# A minibinder against a Knr4/Smi1-like protein, mutation by mutation

Our starting design was a 94-residue minibinder that laid two helices and its C-terminal loop against a Knr4/Smi1-like domain-containing protein from Bacteroidota.

The target: MNIGDLVNLIRHKHNNNGIDVNPPASLFDIADFERKIGFSLPIDFREFYLTCNGFGCNDDIFNMVALQDIKQYQQDYGDNWFYFSEYMIYSDMWGLRRTKTGKFEIFNGSYPDKTITSSLTEFLQRFLTGNVFETGGLYEWHDEIGIK

The starting binder: MKEKLKFLFDKLKDIDDLGYKNNFRSKKAWRLLDDALDLLKQMHEAIMKGDDEKAQEKFEESLKAYEVAYEKAMKVYANGGYDPDDDGNYYRPR

Folding the sequences together gives this model.
């Protein structure tokens, strides 16, 4: 299942409960963001932001953060990383980081020593399956891989 | 129960917005907000697991924590974003 399909399924799942899916980011928006953070997005993140510039799920208090909001706060990015997702107000934030070998990893800011996945597709699939707290969702996934 | 969760989340979000908009420099004000949010997270988890008794318990605890956070936030707001009980500067890390 590709990124566009996942975003459409998430939109439909949450349609009646309040989901705000932003219009796609432009190529200029992505280039400006990459210039600000100092590195290029991996393909899956680029595809995501070309599909939509983030979204907010009101009933799950979960956001995929728009590019302009990420770069607004210096605490939300660094030389090799940025936070792209949040649950509640900073209760958890998920970030993307670039390793010394140039590979990318998704991590939870509360548990920076652990890598959750290298795949935005897998991250979005888990949110589609069980949102934050339901069966198959993000926190059950953290339990499965020993992140506490 | 989700309606109570959303109500309290909106209230805590208002404190967060006030703090950022007014450049709050109070470790205590931010800590109290974070404490209330942690309890609200526990409420949300309880709701999704179908534990209504725990969800109600955590709602009541988070509501009390909100009232304490709100009172402190209003004092800091009235003092121009500085904590009248603390002479240090503190900005919330994200």
């Amino acid at each position: 299942m590709n990124i566009g399909d996942l975003v459409n399924l998430i939109r439909h799942k949450h349609n009646n409960n309040g989901i705000d899916v932003n219009p796609p980011a432009s190529l200029f928006d992505i280039a400006d963001f990459e210039r600000k953070i100092g590195f290029s997005l991996p393909i899956d993140f680029r595809e995501f932001y070309l599909t939509c510039n983030g979204f907010g799920c009101n009933d799950d208090i979960f956001n995929m953060v728009a590019l302009q909001d990420i770069k607004q706060y210096q605490q939300d990015y660094g030389d090799n990383w940025f936070y792209f997702s949040e649950y509640m107000i900073y209760s958890d934030m998920w970030g993307l980081r670039r390793t010394k070998t140039g590979k990318f990893e998704i991590f939870n800011g509360s548990y920076p020593d652990k890598t959750i996945t290298s795949s935005l597709t897998e991250f979005l699939q888990r949110f589609l399956t069980g949102n934050v707290f339901e069966t198959g969702g993000l926190y059950e996934w953290h339990d499965e891989i020993g992140i506490k | 129960m989700k309606e109570k969760l959303k109500f309290l989340f909106d209230k805590l979000k208002d404190i967060d917005d006030l703090g950022y908009k007014n450049n709050f420099r109070s470790k205590k004000a931010w800590r109290l907000l974070d404490d209330a949010l942690d309890l609200l997270k526990q409420m949300h988890e309880a709701i999704m697991k179908g534990d209504d008794e725990k969800a109600q318990e955590k709602f009541e605890e988070s509501l009390k924590a909100y009232e304490v956070a709100y009172e402190k936030a209003m004092k800091v707001y009235a003092n121009g974003g500085y904590d009248p009980d603390d002479d240090g500067n503190y900005y919330r890390p994200r």

The first helix lay across the target's Ile61, Met88 and Ile89. The second shared Met88 and Ile89 and continued over Tyr87 and Phe133, while the loop reached the target's Tyr73 and Tyr90.

All the structures and outcomes here were computed, not measured. At each step, a script mutated the best design so far, which I'll call the parent.

## L40V

L40V was predicted to leave affinity about the same, so the parent stayed. In the binder's second helix, Leu40 rested against the target's Met88, and the shorter valine kept that hydrophobic contact. Elsewhere, the binder's Arg94 lost its salt bridge to the target's Glu86, at no evident cost.

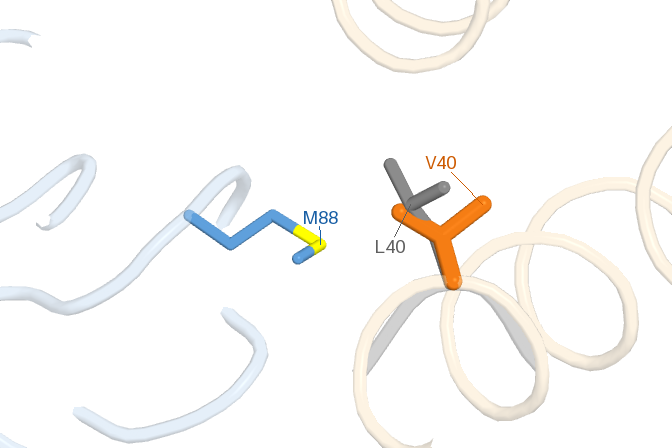
L40V beside Met88, with the old side chain in gray, the new one in orange and the target in blue. Dashes in these pictures mark polar contacts in a single prediction; some don't hold up in repeat predictions, and the text doesn't count them.

## E45D/R92F

In the predictions, E45D/R92F appeared to compromise binding, and it was dropped. Glu45, in the second helix, had leaned on the target's Phe133, and the loop's Arg92 on the target's Tyr90. The variant could not be placed reliably, so we can't tell whether the shorter acid or the new ring was responsible.

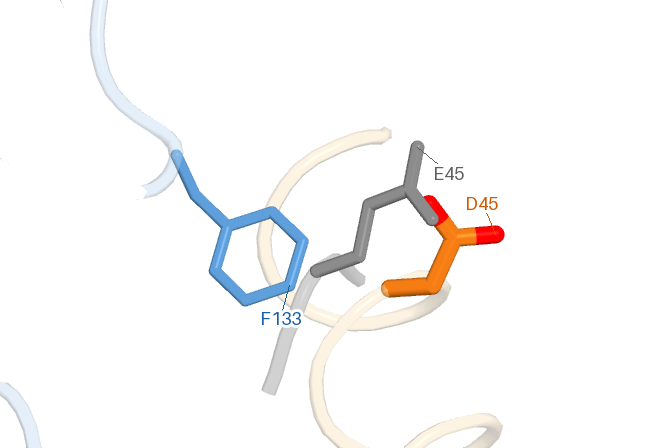
E45D beside the target's Phe133.

## M48S

For M48S, the expected binding was far stronger, and this became the parent. Met48, in the second helix, had touched the target's Phe133 and Glu134; serine touched only Phe133. The binder's Tyr20 and Arg92 also stopped packing against the target's Tyr90. Lost contacts hardly explain a gain, but a small side chain may have let the helix settle more comfortably against the target's loop.

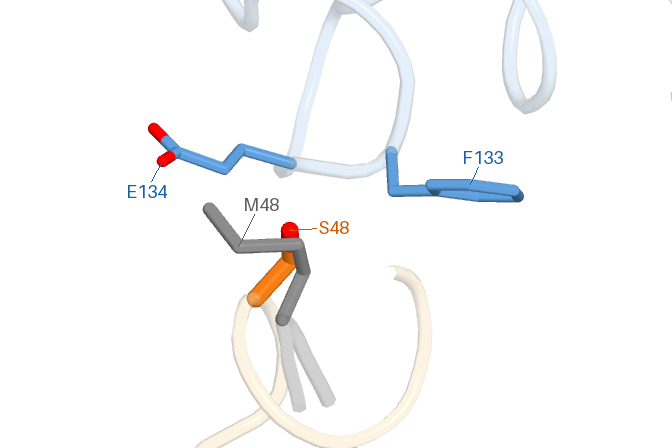
M48S with the target's Phe133 and Glu134.

## L12V/L40E

The L12V/L40E variant was modelled as associating far less readily than the parent and was discarded. Leu12, in the first helix, had only grazed the target's Ile89, while Leu40 sat against the target's Met88. No dependable pose emerged. Burying a carboxylate against methionine is costly, which makes L40E my suspect, though the pair doesn't isolate it.

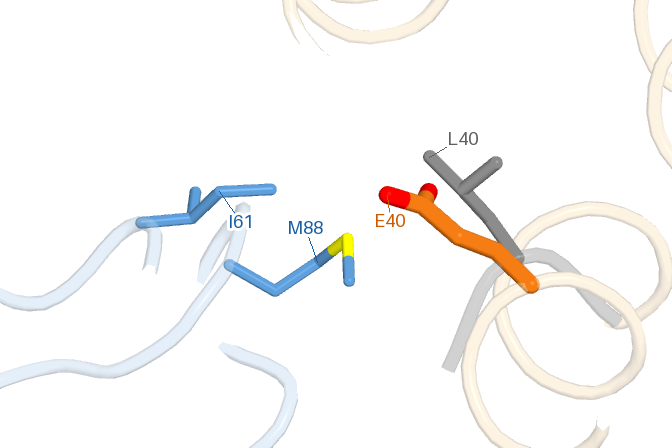
L40E near the target's Ile61 and Met88, with the variant laid onto the parent's pose.

## S48L

S48L brought a large predicted loss of affinity, so serine stayed. The binder's Ser48 had rested on the target's Phe133, and with leucine there was no trustworthy model of the complex. You might expect leucine to suit an aromatic neighbour, but like methionine it fared much worse than serine, suggesting that size mattered more than hydrophobicity.

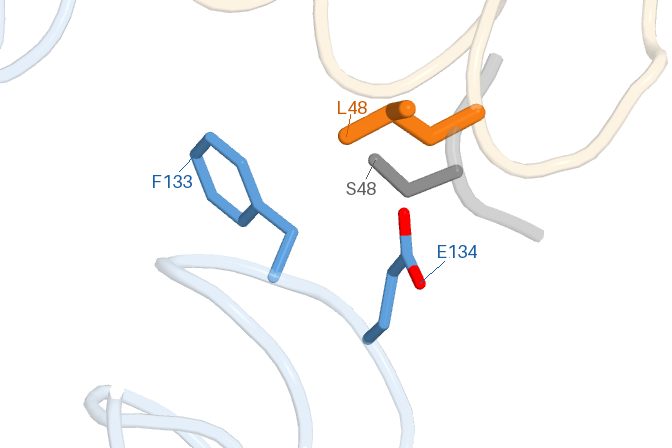
S48L with the target's Phe133 and Glu134.

## Y91R

Y91R appeared neutral for computed binding and was not kept. Neither tyrosine nor arginine at this binder loop position held a steady contact with the target, which may be why so different a side chain was tolerated. The salt bridge from the binder's Arg94 to the target's Glu86 again disappeared without evident penalty.

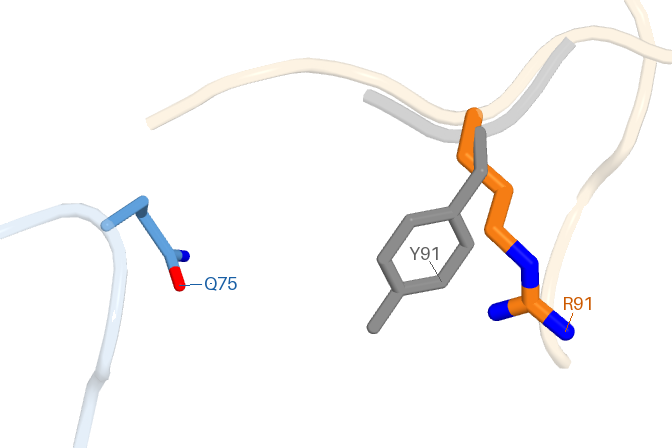
Y91R and the target's Gln75.

## Y20R

With Y20R, expected binding was on par with the parent's, and tyrosine stayed. In the parent, Tyr20 of the first helix lay against the target's Tyr73. Arginine only brushed that ring and the target's Tyr90, so the aromatic contact apparently contributed little.

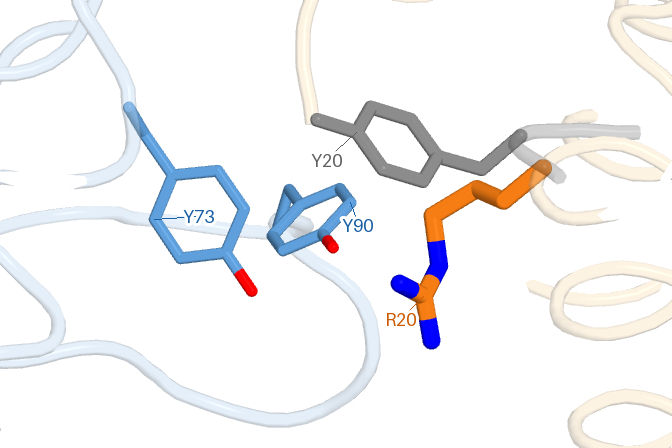
Y20R with the target's Tyr73 and Tyr90.

## Y20Q

The Y20Q variant was predicted to associate about as readily as the parent, which was retained. Glutamine gave up the contact with the target's Tyr73 and just skimmed Tyr90, against which the binder's Arg92 now settled. With aromatic, charged and neutral polar side chains faring alike, position 20 looked permissive.

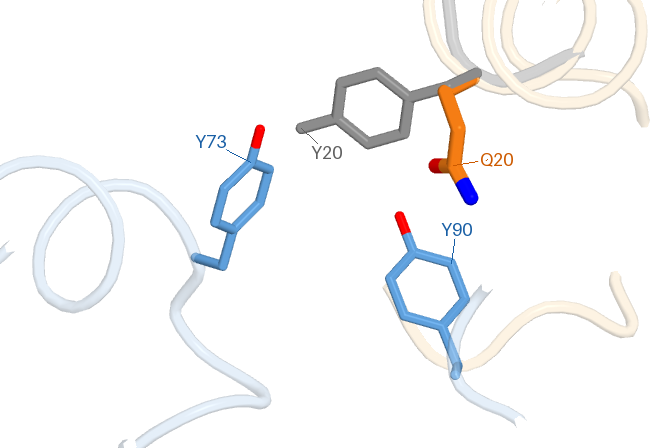
Y20Q with the target's Tyr73 and Tyr90.

## S48E/R94K

S48E/R94K came with a predicted loss of affinity and was set aside. Unlike serine, the binder's Glu48 reached beyond Phe133 to the target's Glu134, placing a negative charge near both that residue and Asp60.

In the loop, Lys94 kept arginine's salt bridge to the target's Asp76 but lost the one to Glu86 and the hydrogen bond to Tyr90. The binder's Leu37 also came off the target's Met88. Repulsion and bulk at position 48 are plausible causes, but either mutation could have contributed.

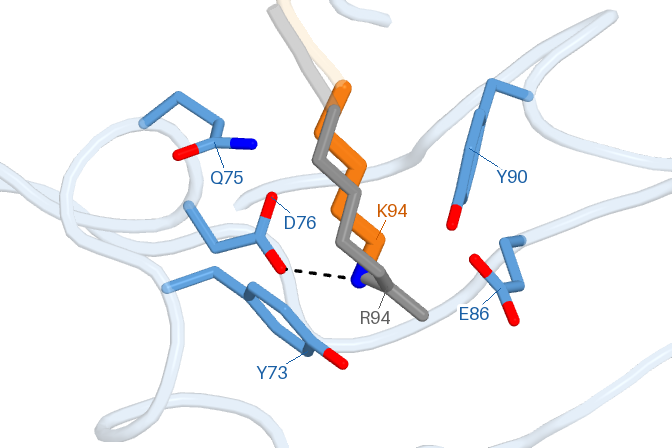
R94K among the target's Tyr73, Gln75, Asp76, Glu86 and Tyr90.

## H44W

In the calculations, H44W appeared to compromise binding severely, and it was rejected. His44, in the second helix, had nestled among the target's Asp60, Tyr87 and Phe133, making a hydrogen bond to Tyr87. The tryptophan variant had no reliable placement. Its larger ring system probably could not fit that space and preserve the bond.

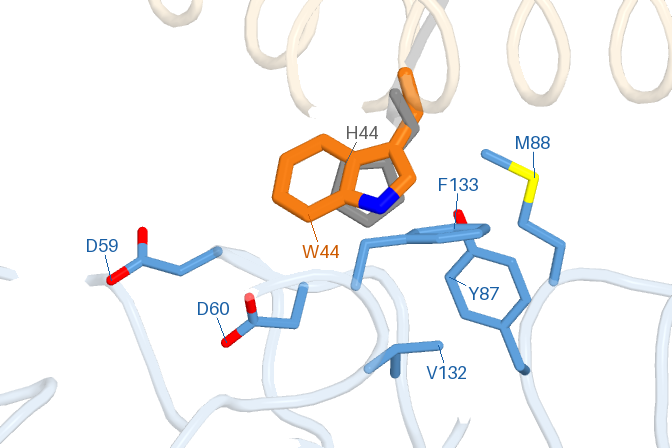
H44W with the target's Asp60, Tyr87, Phe133 and their neighbours.

## K2N/H44I

For K2N/H44I, expected binding was far weaker than the parent's, so neither mutation was kept. The binder's Lys2, in the first helix, had scarcely reached the target's Asp59 and Asp60, whereas His44 was closely engaged. Isoleucine's side chain cannot hydrogen-bond to the target's Tyr87, a likely liability, but with paired mutations and an uncertain pose that remains an inference.

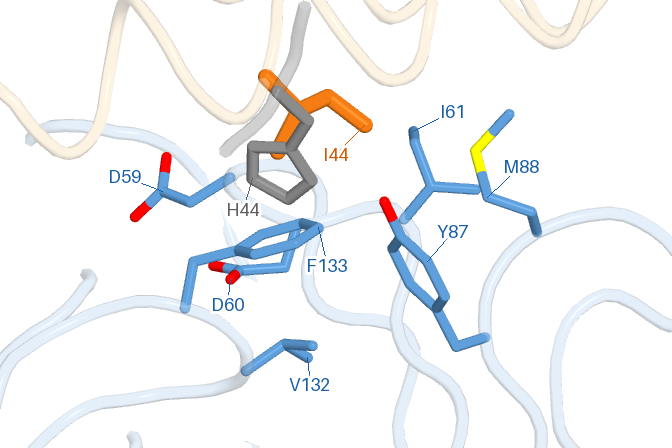
H44I with nearby target residues, including Asp60, Tyr87 and Phe133.

## K41R/S48A

The K41R/S48A variant was modelled as associating about as readily as the parent and was not adopted. Lys41, in the second helix, had touched the target's Tyr87, Phe133 and Tyr139 and formed a salt bridge with Asp92. Arginine kept Tyr87 and Phe133 and traded the rest for a hydrogen bond to the target's Ser91. Alanine, like serine, touched Phe133, consistent with position 48 needing smallness more than a hydroxyl.

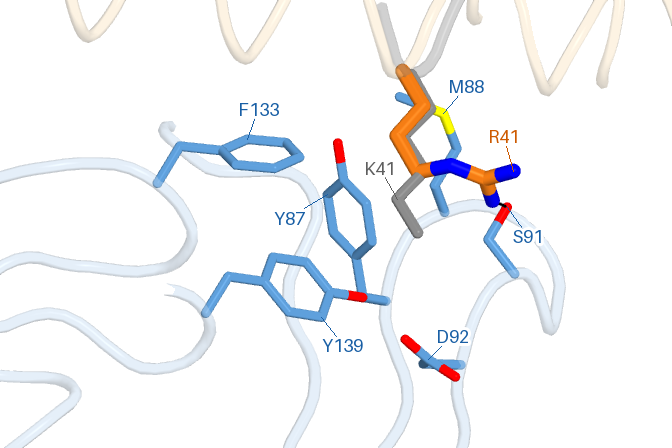
K41R among the target's Tyr87, Met88, Ser91, Asp92, Phe133 and Tyr139.

## H44D/K49L

H44D/K49L showed a large computed loss of affinity and went no further. The binder's Asp44 still hydrogen-bonded to the target's Tyr87 and touched Phe133, but lost histidine's packing against Asp60 and Tyr87. Position 49, on the same helix, had no lasting target contact before or after. The hydrogen bond alone was apparently not enough, and an acid near Asp60 may have been unwelcome, though K49L could have played a part.

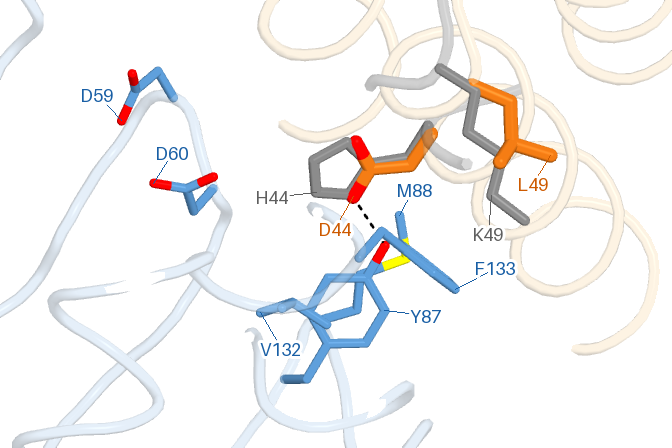
H44D/K49L with target residues including Asp60, Tyr87 and Phe133.

## K6F/F9V

K6F/F9V appeared to boost predicted binding greatly, and both mutations were carried forward. In the first helix, Lys6 had hardly reached the target's Asn58, whereas phenylalanine lay against Asp59 and Ile61. One turn along, the binder's Val9 kept Phe9's contacts with Ile61 and Met88 but let go of Ile89.

The binder's Arg94 also picked up the target's Met93, while losing its Glu86 salt bridge and Tyr90 hydrogen bond. Moving the aromatic bulk along the helix may have covered Ile61 better, but the credit belongs to the pair.

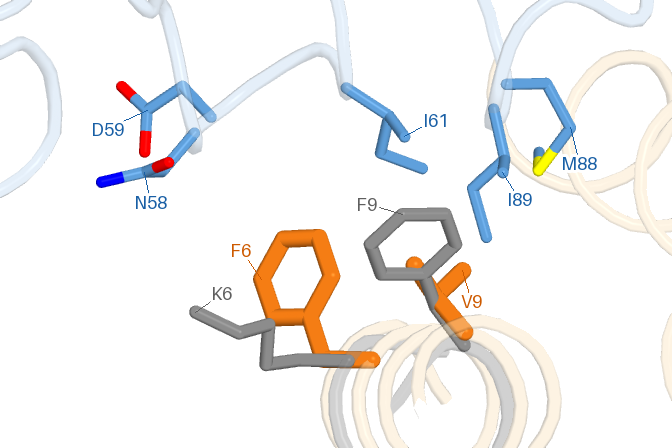
K6F/F9V with the target's Asn58, Asp59, Ile61, Met88 and Ile89.

## E45L/S48F

With E45L/S48F, expected binding was weaker than the new parent's, and the pair was dropped. Leucine kept Glu45's contact with the target's Phe133, and phenylalanine extended serine's reach to Glu134. The binder's His44 gained contacts with the target's Ile61 and Met88, but Leu37 left Met88, and Lys2 lost a hydrogen bond to the backbone of the target's Asp59. Perhaps bulk at position 48 shifted the helices, although E45L was not tested alone.

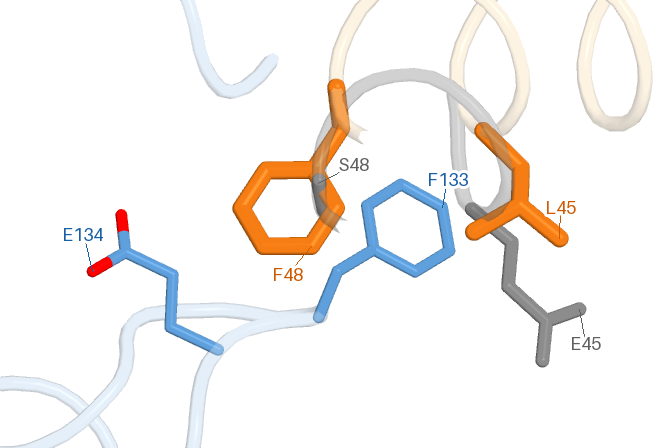
E45L/S48F with the target's Phe133 and Glu134.

## L37Y

The L37Y variant was predicted to associate far less readily, so leucine stayed. Both side chains, from the second helix, touched the target's Met88 and Ile89. The binder's Asp16 lost contact with Ile89, while its Arg94 regained the Glu86 salt bridge. These changes don't readily explain so large a loss; tyrosine may have been too bulky or too polar for this hydrophobic patch.

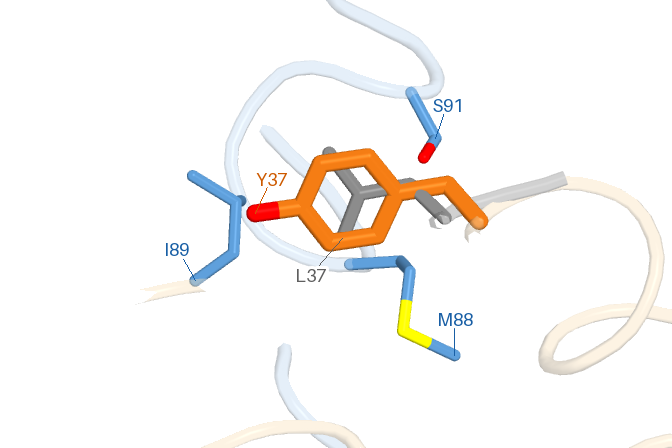
L37Y with the target's Met88, Ile89 and Ser91.

## K13Q/Y91R

K13Q/Y91R gave a predicted gain in affinity and became the parent. In the first helix, glutamine touched the target's Ile89 as lysine had. Arg91 hydrogen-bonded to the target's Gln75, where tyrosine had no steady partner. Next door, the binder's Arg92 settled on the target's Tyr90 and hydrogen-bonded to the backbone of Ile89 and Tyr90, while Arg94 lost its Asp76 salt bridge and Met93 contact.

Remember that Y91R alone had been neutral in an earlier parent. The gain could therefore reflect K13Q, the combination, or the changed background.

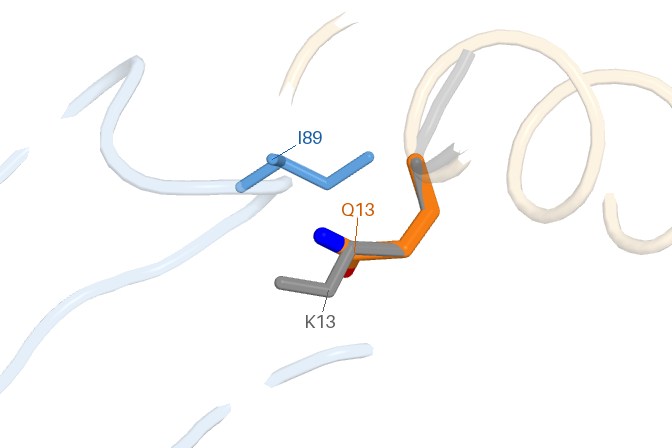
K13Q beside the target's Ile89.

## Q13M/R94M

In the models, Q13M/R94M appeared to weaken binding, and the parent stayed. The binder's Met13 kept the contact with the target's Ile89, but Met94 left arginine's partners, Tyr73 and Tyr90, for Gln75 and Tyr83. The binder's Arg92 lost its hydrogen bond to the Tyr90 backbone.

Meanwhile, the binder's Lys41 exchanged the target's Met88 and Ser91 for Phe133, a salt bridge to Asp92 and a hydrogen bond to Tyr139. A loosened loop may have outweighed those gains, though the two mutations can't be separated.

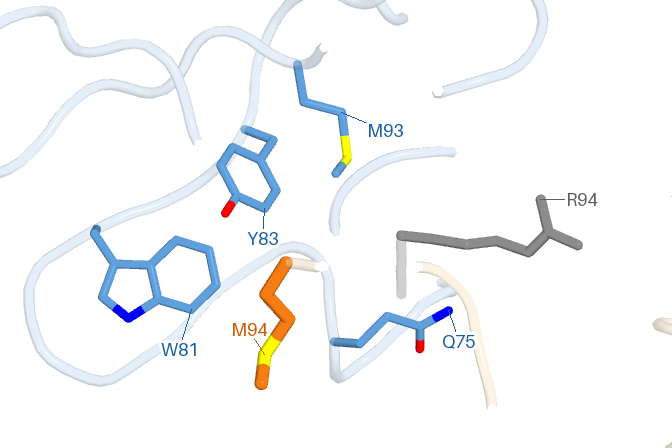
R94M with the target's Gln75, Trp81, Tyr83 and Met93, the old binder laid onto the new pose.

## The final design and what this target wants

The best design overall carried K6F/F9V/K13Q/M48S/Y91R. Its predicted binding was far better than the start's, and its interface was modelled with confidence.

Its sequence: MKEKLFFLVDKLQDIDDLGYKNNFRSKKAWRLLDDALDLLKQMHEAISKGDDEKAQEKFEESLKAYEVAYEKAMKVYANGGYDPDDDGNYRRPR

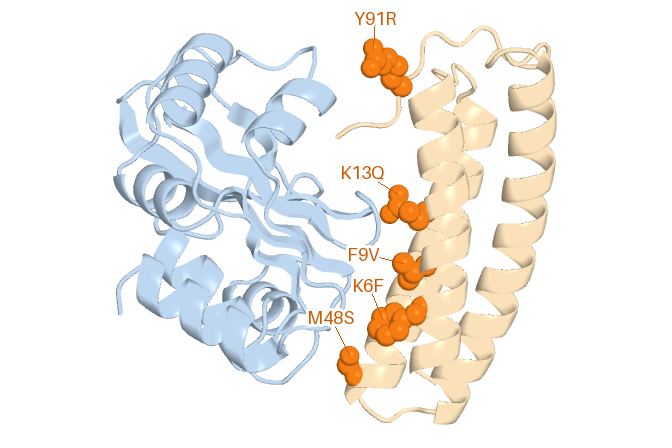
The whole final complex, with the target in pale blue, the binder in pale orange and side chains that differ from the start as orange spheres.

So what should you take away? The predictions favored hydrophobic cover for the target's Ile61, Met88 and Ile89. The binder's Leu5, Phe6 and Val9 gathered on Ile61, Leu37 spanned Met88 and Ile89, and either leucine or valine served at position 40. Further along, they favored histidine at binder position 44, both packed against and hydrogen-bonded to the target's Tyr87, and a small residue at 48, serine or perhaps alanine, against the target's Phe133.

At the edge, the favored loop had arginines at 91, 92 and 94, engaging the target's Gln75, Tyr73, Tyr90 and nearby backbone. Individual salt bridges seemed dispensable, and binder position 20 accepted varied chemistry.

The predictions argued against tyrosine at binder position 37, tryptophan at 44 and bulk at 48. Less directly, from paired mutations, they also disfavored acids at 40, 44 and 48, isoleucine at 44, and replacing Arg92 or Arg94.